The target is an ACT domain-containing protein from Brassicaceae, the mustard family, and the sequence used here may be just one of its domains. The site combines a helix face, an exposed strand beside it and nearby loops. The binder is an 86-residue miniprotein.

Target sequence: MSFLGEMGNYSERSSSLLPKLSIYSRDSTIEMNLIMDLNMKRVMLHELVSVFEEEGAQVINANLQNLNDRMIIYTIVGQAIICRIGIDPSRIEERVRDLIF

Starting binder: MKLSERFKKALRKNPKNVTIVVLAKSKKDLKRLIREIGAVFQNSVDFTIKVVRDESDYKKLERQLAKVPSDDNGVIDIRDSDVEEV

Modelled complex:
Amino acid sequence: MSFLGEMGNYSERSSSLLPKLSIYSRDSTIEMNLIMDLNMKRVMLHELVSVFEEEGAQVINANLQNLNDRMIIYTIVGQAIICRIGIDPSRIEERVRDLIF
Amino acid sequence: MKLSERFKKALRKNPKNVTIVVLAKSKKDLKRLIREIGAVFQNSVDFTIKVVRDESDYKKLERQLAKVPSDDNGVIDIRDSDVEEV
């Protein structure tokens, strides 16, 4: 009855479960989506970009949206330069969590 | 640190959404530019930053953006020289 409904309903209840971080990687591209509560936020966009750049993901696009008076969404897209060394999405996630939690 | 007059003028005209094109050749320059952009816009407007690292790509994009109406969605291009240390 509610298995998929839980995913559909979290938009009304997710403000109590922030921050929410998801990282998706495919080929040489890494995309991060981060939703935060404005009242508890301590992270700045340049700090998030710095994590990507230091880990070898060159940022090509960064977006910031204010959903309402309480929530902000950060979206950052980075791309590995060519080299086969590859980017470690788990390390990026770890460092971002250190900034926000 | 202070923003250039071009940037401040664009902000005065600013609709609710802003696209900012940043030319940054180094990680340090990018961090600095995004920090200054965030100091102005974060928590007040929605914005998108598009990053280019090559002057020729920047000039191509600049020419394309000159054709875009700026009534509702402002487009601002920023170089390192648009941010001054005080």

The binder's second helix lies against the target's helix around Leu45, His46 and Val49, while its second strand pairs with the target's strand from Ile60 to Leu64. Every structure and binding outcome here comes from computation, not experiment. All substitutions are in the binder, and each variant is compared with the working design, the best so far.

## Position 50

What does methionine in place of Lys50 do? Predicted binding is about the same. Both side chains only graze the target's Ile60 and Asn61, so the lysine's charge seems to matter little. The starting binder remains the working design.

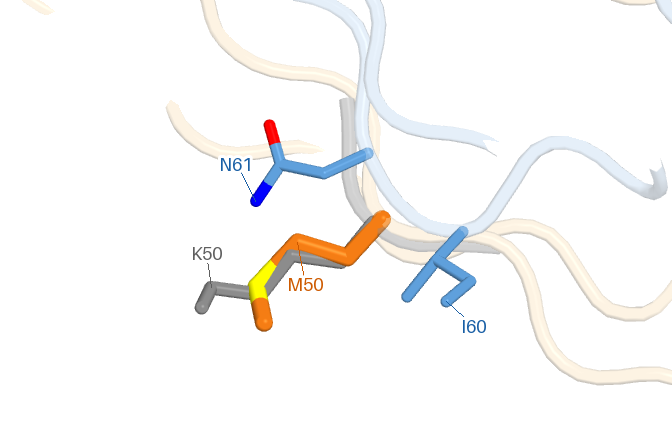
Methionine in place of Lys50 near the target's Ile60 and Asn61, with the old side chain gray, the new one orange and target residues blue. In every panel, a dashed line is a polar contact in that particular model; some don't hold up in repeat predictions, and the text doesn't count them.

## Positions 30, 35 and 51

What about valine in place of both Leu30 and Arg35, with leucine in place of Val51? This variant is predicted to bind much more weakly and is dropped. The original residues rest against the target's Val49 and Glu53, its His46, and its Val59 and Ile60, respectively. Valine shortens the reach of both helix positions, but with no reliable pose, the cause stays open.

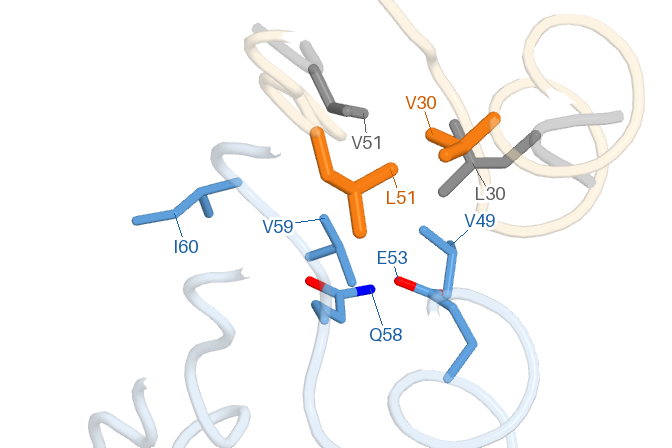
Leucine in place of Val51 and valine in place of Leu30, overlaid on the earlier pose near the target's Val49, Glu53, Val59 and Ile60.

## Positions 34, 46 and 53

How does the binder take tryptophan in place of Ile34, phenylalanine in place of Asp46 and glutamine in place of Arg53? Predicted binding hardly moves, and none is kept. The pose shifts, and tryptophan extends isoleucine's hydrophobic contacts to the target's Val59 and Ala62. Meanwhile, phenylalanine gives up hydrogen bonds to the target's Asn66, and glutamine loses the salt bridge to its Glu53. Gains and losses may cancel.

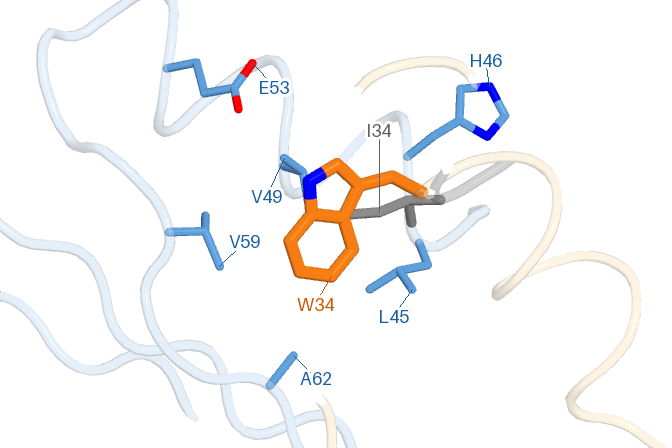
Tryptophan in place of Ile34, with the target's Leu45, His46, Val49, Val59 and Ala62.

## Position 47

Can methionine serve in place of Phe47? It is predicted to bind about as well, so phenylalanine stays. Methionine loses the ring's contact with the target's Leu45 but keeps the packing against its Leu64 and the backbone hydrogen bonds. A flexible hydrophobic side chain apparently suffices.

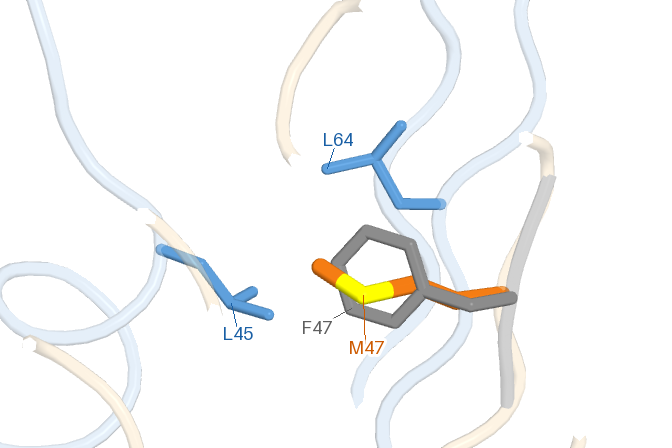
Methionine in place of Phe47 beside the target's Leu45 and Leu64.

## Position 48

What comes of asparagine in place of Thr48? Predicted binding is level, and the working design stands. Threonine hydrogen-bonds to the target's Asn63, and the longer amide reaches its Asn61 too. Exposed hydrogen bonds compete with water, which may explain the lack of gain.

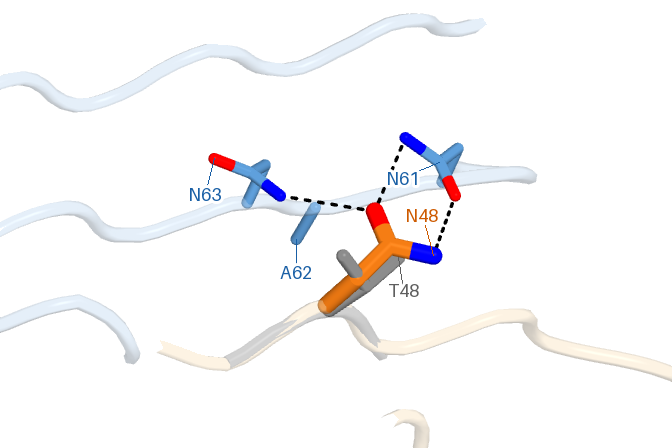
Asparagine in place of Thr48, with the target's Asn61, Ala62 and Asn63.

## Position 34

Does valine in place of Ile34 matter? Predicted binding is essentially unchanged, and isoleucine stays. The shorter side chain no longer reaches the target's Val49 but still meets its Leu45 and His46, which appears to be enough.

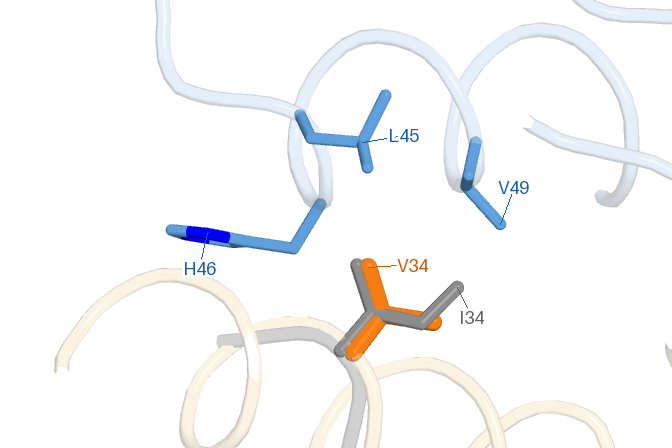
Valine in place of Ile34 near the target's Leu45, His46 and Val49.

## Position 57

What about glutamate in place of Asp57? The variant is predicted to bind much as before and is set aside. This position is on the binder's third helix, where neither acid makes lasting contact with the target.

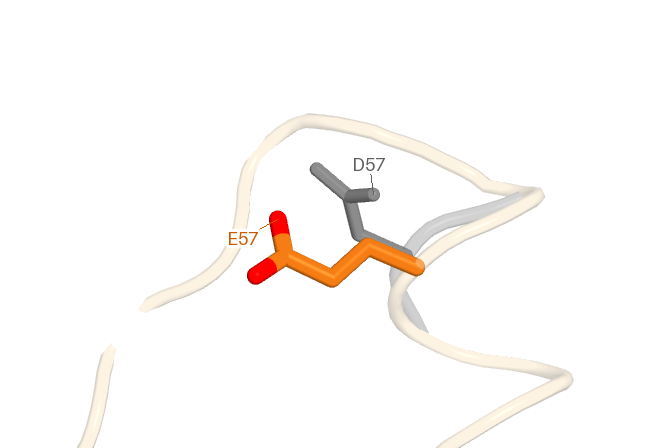
Glutamate in place of Asp57, with no target residue close enough to draw.

## Position 48 again

How does serine in place of Thr48 fare? Predicted binding holds steady, so threonine remains. Serine's hydroxyl preserves the hydrogen bond to the target's Asn63, suggesting that threonine's methyl group contributes little.

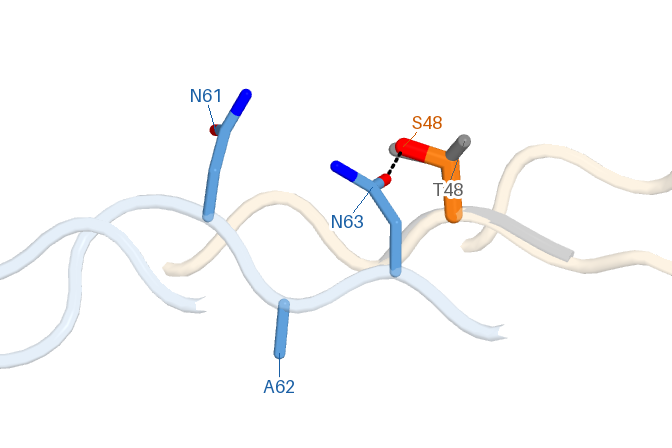
Serine in place of Thr48, with the target's Asn61, Ala62 and Asn63.

## Position 46

What happens with asparagine in place of Asp46? Predicted binding is similar, and the substitution is not kept. The neutral amide maintains this loop's hydrogen bonds to the target's Asn66 and adds another to its Gln65, so the negative charge looks dispensable. Elsewhere, the binder's Gln42 loses its contacts with the target's Met44, Leu64 and Tyr74.

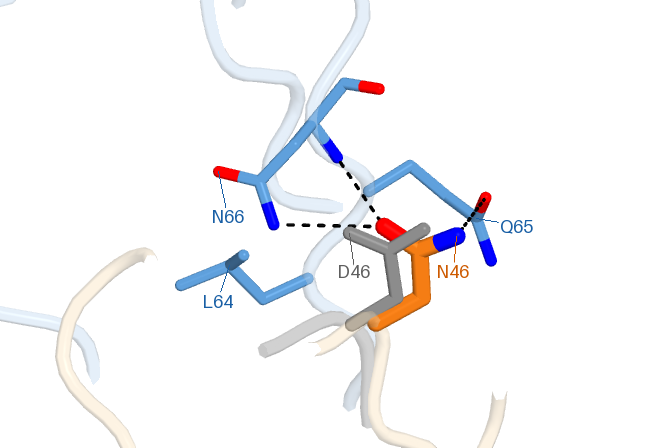
Asparagine in place of Asp46 beside the target's Leu64, Gln65 and Asn66.

## Positions 42, 49 and 53

What follows from isoleucine in place of Gln42, tyrosine in place of Ile49 and lysine in place of Arg53? Predicted binding is far weaker, and the variant is discarded. No dependable pose emerges. Isoleucine cannot make glutamine's side-chain hydrogen bonds to the target's backbone and Tyr74, tyrosine adds bulk to the pairing strand, and lysine may not reproduce arginine's bonds to the target's Glu53 and Val59. Any could contribute.

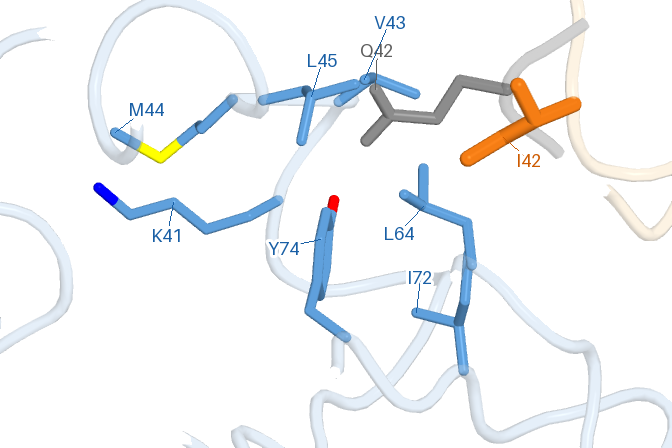
Isoleucine in place of Gln42, with the target's Val43, Met44, Leu45, Leu64 and Tyr74.

## Positions 30, 34 and 47

What if histidine goes in place of Leu30, and valine in place of both Ile34 and Phe47? The variant is predicted to bind far more weakly and is left behind, with no trustworthy pose. Valine at 34 is tolerated alone, but shrinking 47 as well may leave the target's Leu45 and Leu64 poorly covered. Histidine also brings polarity to a position that faced the target's Val49.

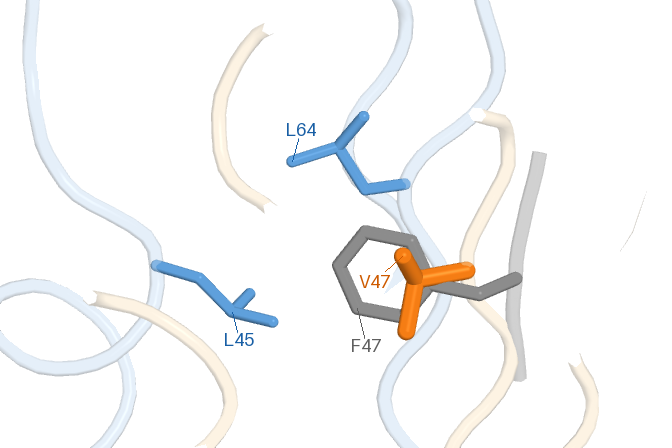
Valine in place of Phe47 near the target's Leu45 and Leu64.

## Positions 30, 44 and 47

How about methionine in place of Leu30, aspartate in place of Ser44 and tryptophan in place of Phe47? Predicted binding is much weaker, so the working design stands. The contacts offer little explanation, since all three positions keep their target partners. The binder's Gln42 loses contacts, but the same loss accompanies asparagine at 46 without a penalty.

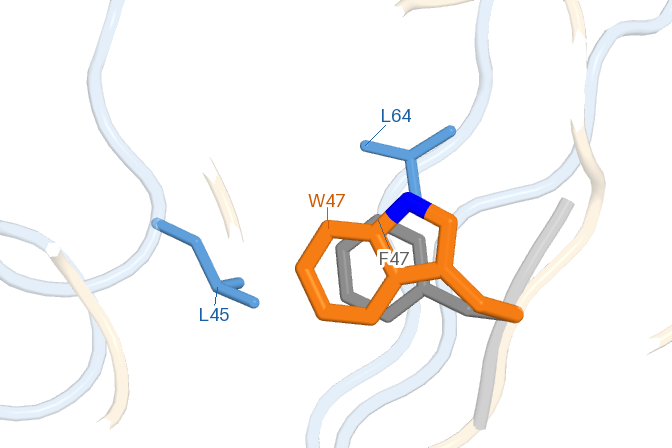
Tryptophan in place of Phe47 beside the target's Leu45 and Leu64.

## Position 38

What does glutamine in place of Gly38 do? This variant is predicted to bind more tightly and becomes the working design. Glycine, on the second helix, only brushes the target's Met44. Glutamine packs against the target's Met44 and Leu64, while its amide hydrogen-bonds to Tyr74 and the backbone of Leu45. Filling that space while satisfying polar groups probably explains the gain, which comes even though the binder's Leu30 loses its packing.

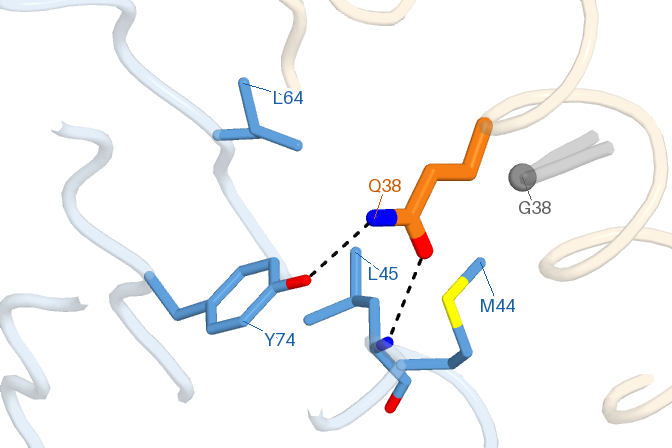
Glutamine in place of Gly38, with the target's Met44, Leu45, Leu64 and Tyr74.

## Position 43

Does glycine in place of Asn43 make a difference? Predicted binding is much the same, and asparagine stays. This loop residue merely skims the target's Leu38 and Asn66, so removing its side chain gives up little.

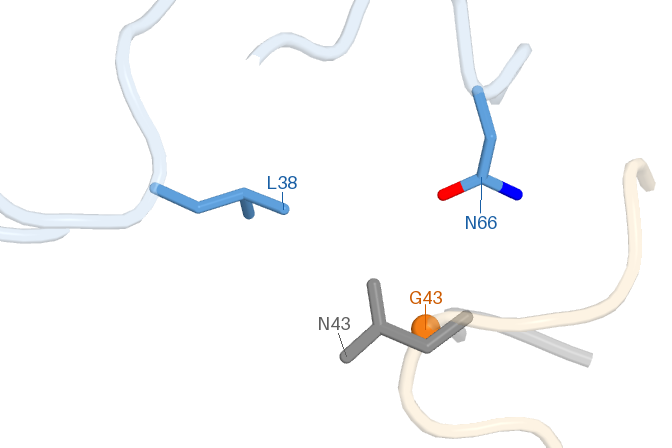
Glycine in place of Asn43 near the target's Leu38 and Asn66.

## Positions 46, 47 and 51

What about tyrosine in place of each of Asp46, Phe47 and Val51? The variant is predicted to bind much more weakly and is dropped. Without a credible pose, one can only infer that the rings crowd the strand pairing near the target's Ile60 and Leu64, or that a hydroxyl at 47 suits its hydrophobic surroundings poorly.

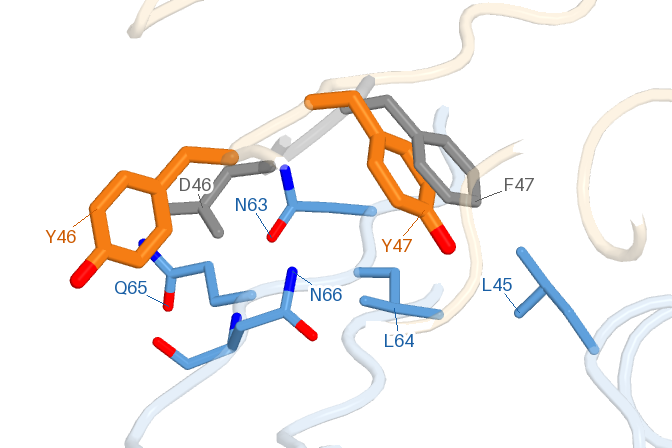
Tyrosine in place of Phe47 and Asp46, overlaid on the earlier pose near the target's Leu45, Leu64, Gln65 and Asn66.

## Position 39

What does glutamate in place of Ala39 change? Predicted binding stays level, and alanine is retained. Alanine has no lasting target contact, and glutamate only just reaches the target's Met44, so this helix position seems peripheral.

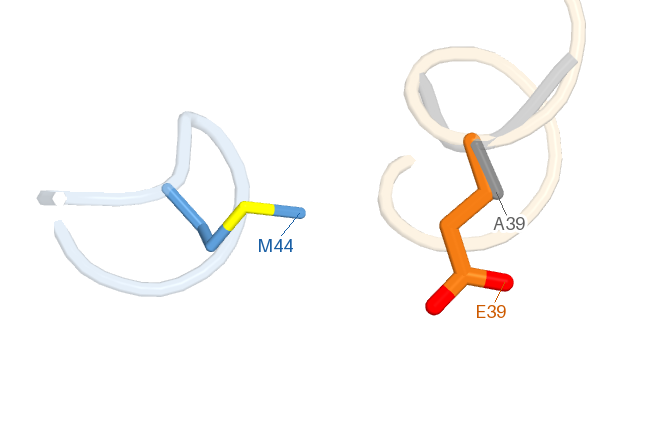
Glutamate in place of Ala39 near the target's Met44.

## Positions 30, 31 and 53

How do proline in place of Leu30, methionine in place of Lys31 and lysine in place of Arg53 fare? Together they are predicted to bind far more weakly, and none is kept. The pose shifts, and position 31 moves from the target's His46 to its Val49 and Ser50. Lysine loses the salt bridge to the target's Glu53, though so does glutamine in an earlier, neutral variant. Proline, which disrupts helices, is a plausible but unproven cause.

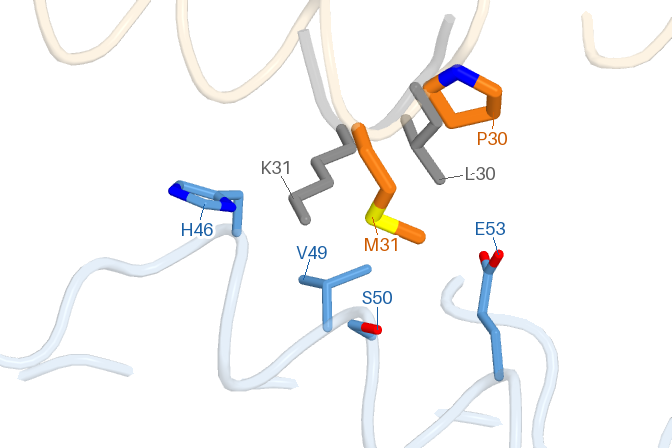
Methionine in place of Lys31 and proline in place of Leu30, with the target's His46, Val49, Ser50 and Glu53.

## Positions 48, 51 and 74

What comes of asparagine in place of Thr48, isoleucine in place of Val51 and valine in place of Gly74? Predicted binding is tighter, and this becomes the working design. Asparagine again bonds to the target's Asn61 as well as Asn63. Isoleucine keeps the pairing with the target's Ile60 and extends the packing to its Val59. Valine makes no lasting target contact but could steady the binder's third strand. Asparagine alone was neutral earlier, and no single substitution can claim the gain.

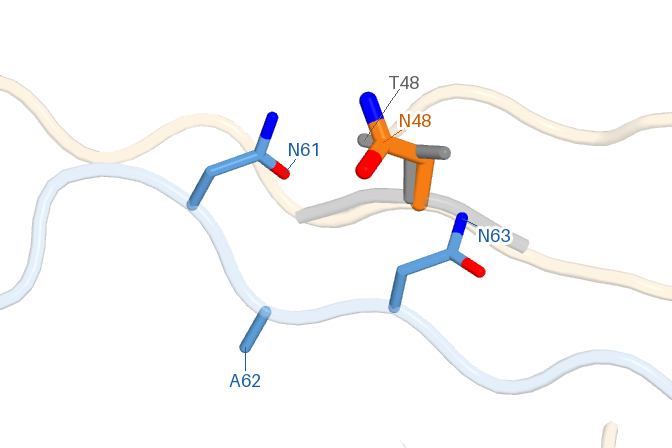
Asparagine in place of Thr48, with the target's Asn61, Ala62 and Asn63.

## Positions 31, 39 and 50

What about leucine in place of Lys31, glutamate in place of Ala39 and phenylalanine in place of Lys50? The variant is predicted to bind about equally well and is not adopted. Leucine spreads from the target's His46 to its Val49 and Ser50, phenylalanine settles against its Asn61, and glutamate grazes its Met44. Extra contact at these edges appears to add little.

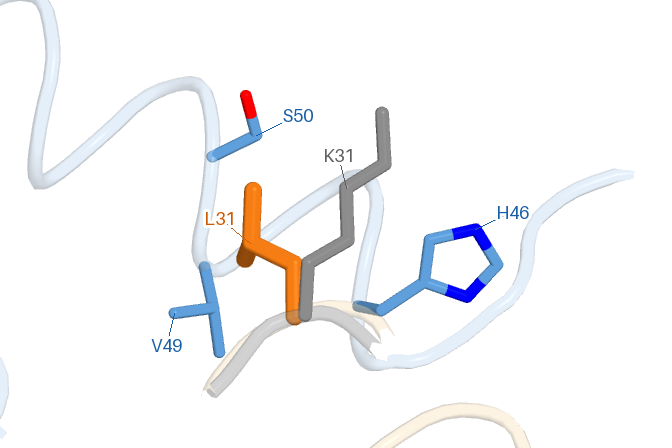
Leucine in place of Lys31 beside the target's His46, Val49 and Ser50.

## What this target wants

The best design carries Gln38, Asn48, Ile51 and Val74. It is predicted to bind much more tightly than the starting binder, with a confidently modelled interface.

Final binder: MKLSERFKKALRKNPKNVTIVVLAKSKKDLKRLIREIQAVFQNSVDFNIKIVRDESDYKKLERQLAKVPSDDNVVIDIRDSDVEEV

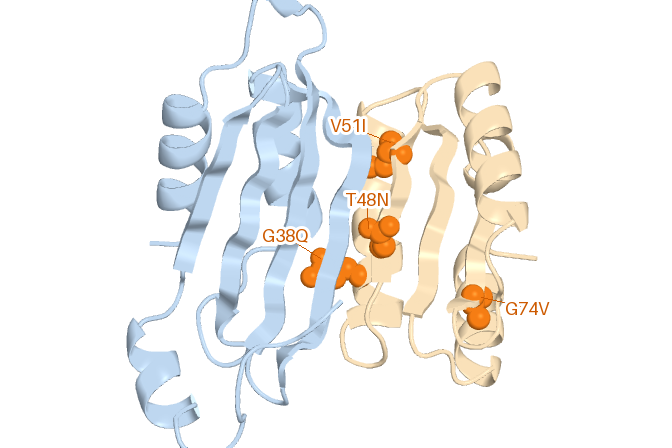
The final complex, with the target pale blue, the binder pale orange and side chains that differ from the start as orange spheres.

The predictions favor a binder that pairs with the target's strand through the backbone at positions 47, 49 and 51 and covers the neighboring helix. They favor hydrophobic side chains at 34 and 47 against the target's Leu45 and Leu64, and a branched one at 51 against its Val59 and Ile60. The clearest single gain is glutamine at 38, which combines packing with hydrogen bonds to the target's Tyr74 and backbone.

Small polar residues suit binder positions 46 and 48, facing the target's asparagines, and arginine at 53 complements its Glu53, though that salt bridge may be replaceable. Positions 39, 43, 50 and 57 tolerate the substitutions tried. The predictions argue against proline in the contact helix, shrinking the central hydrophobic residues together, and loading the pairing strand with tyrosine or tryptophan, although each of these cautions rests on variants with several substitutions.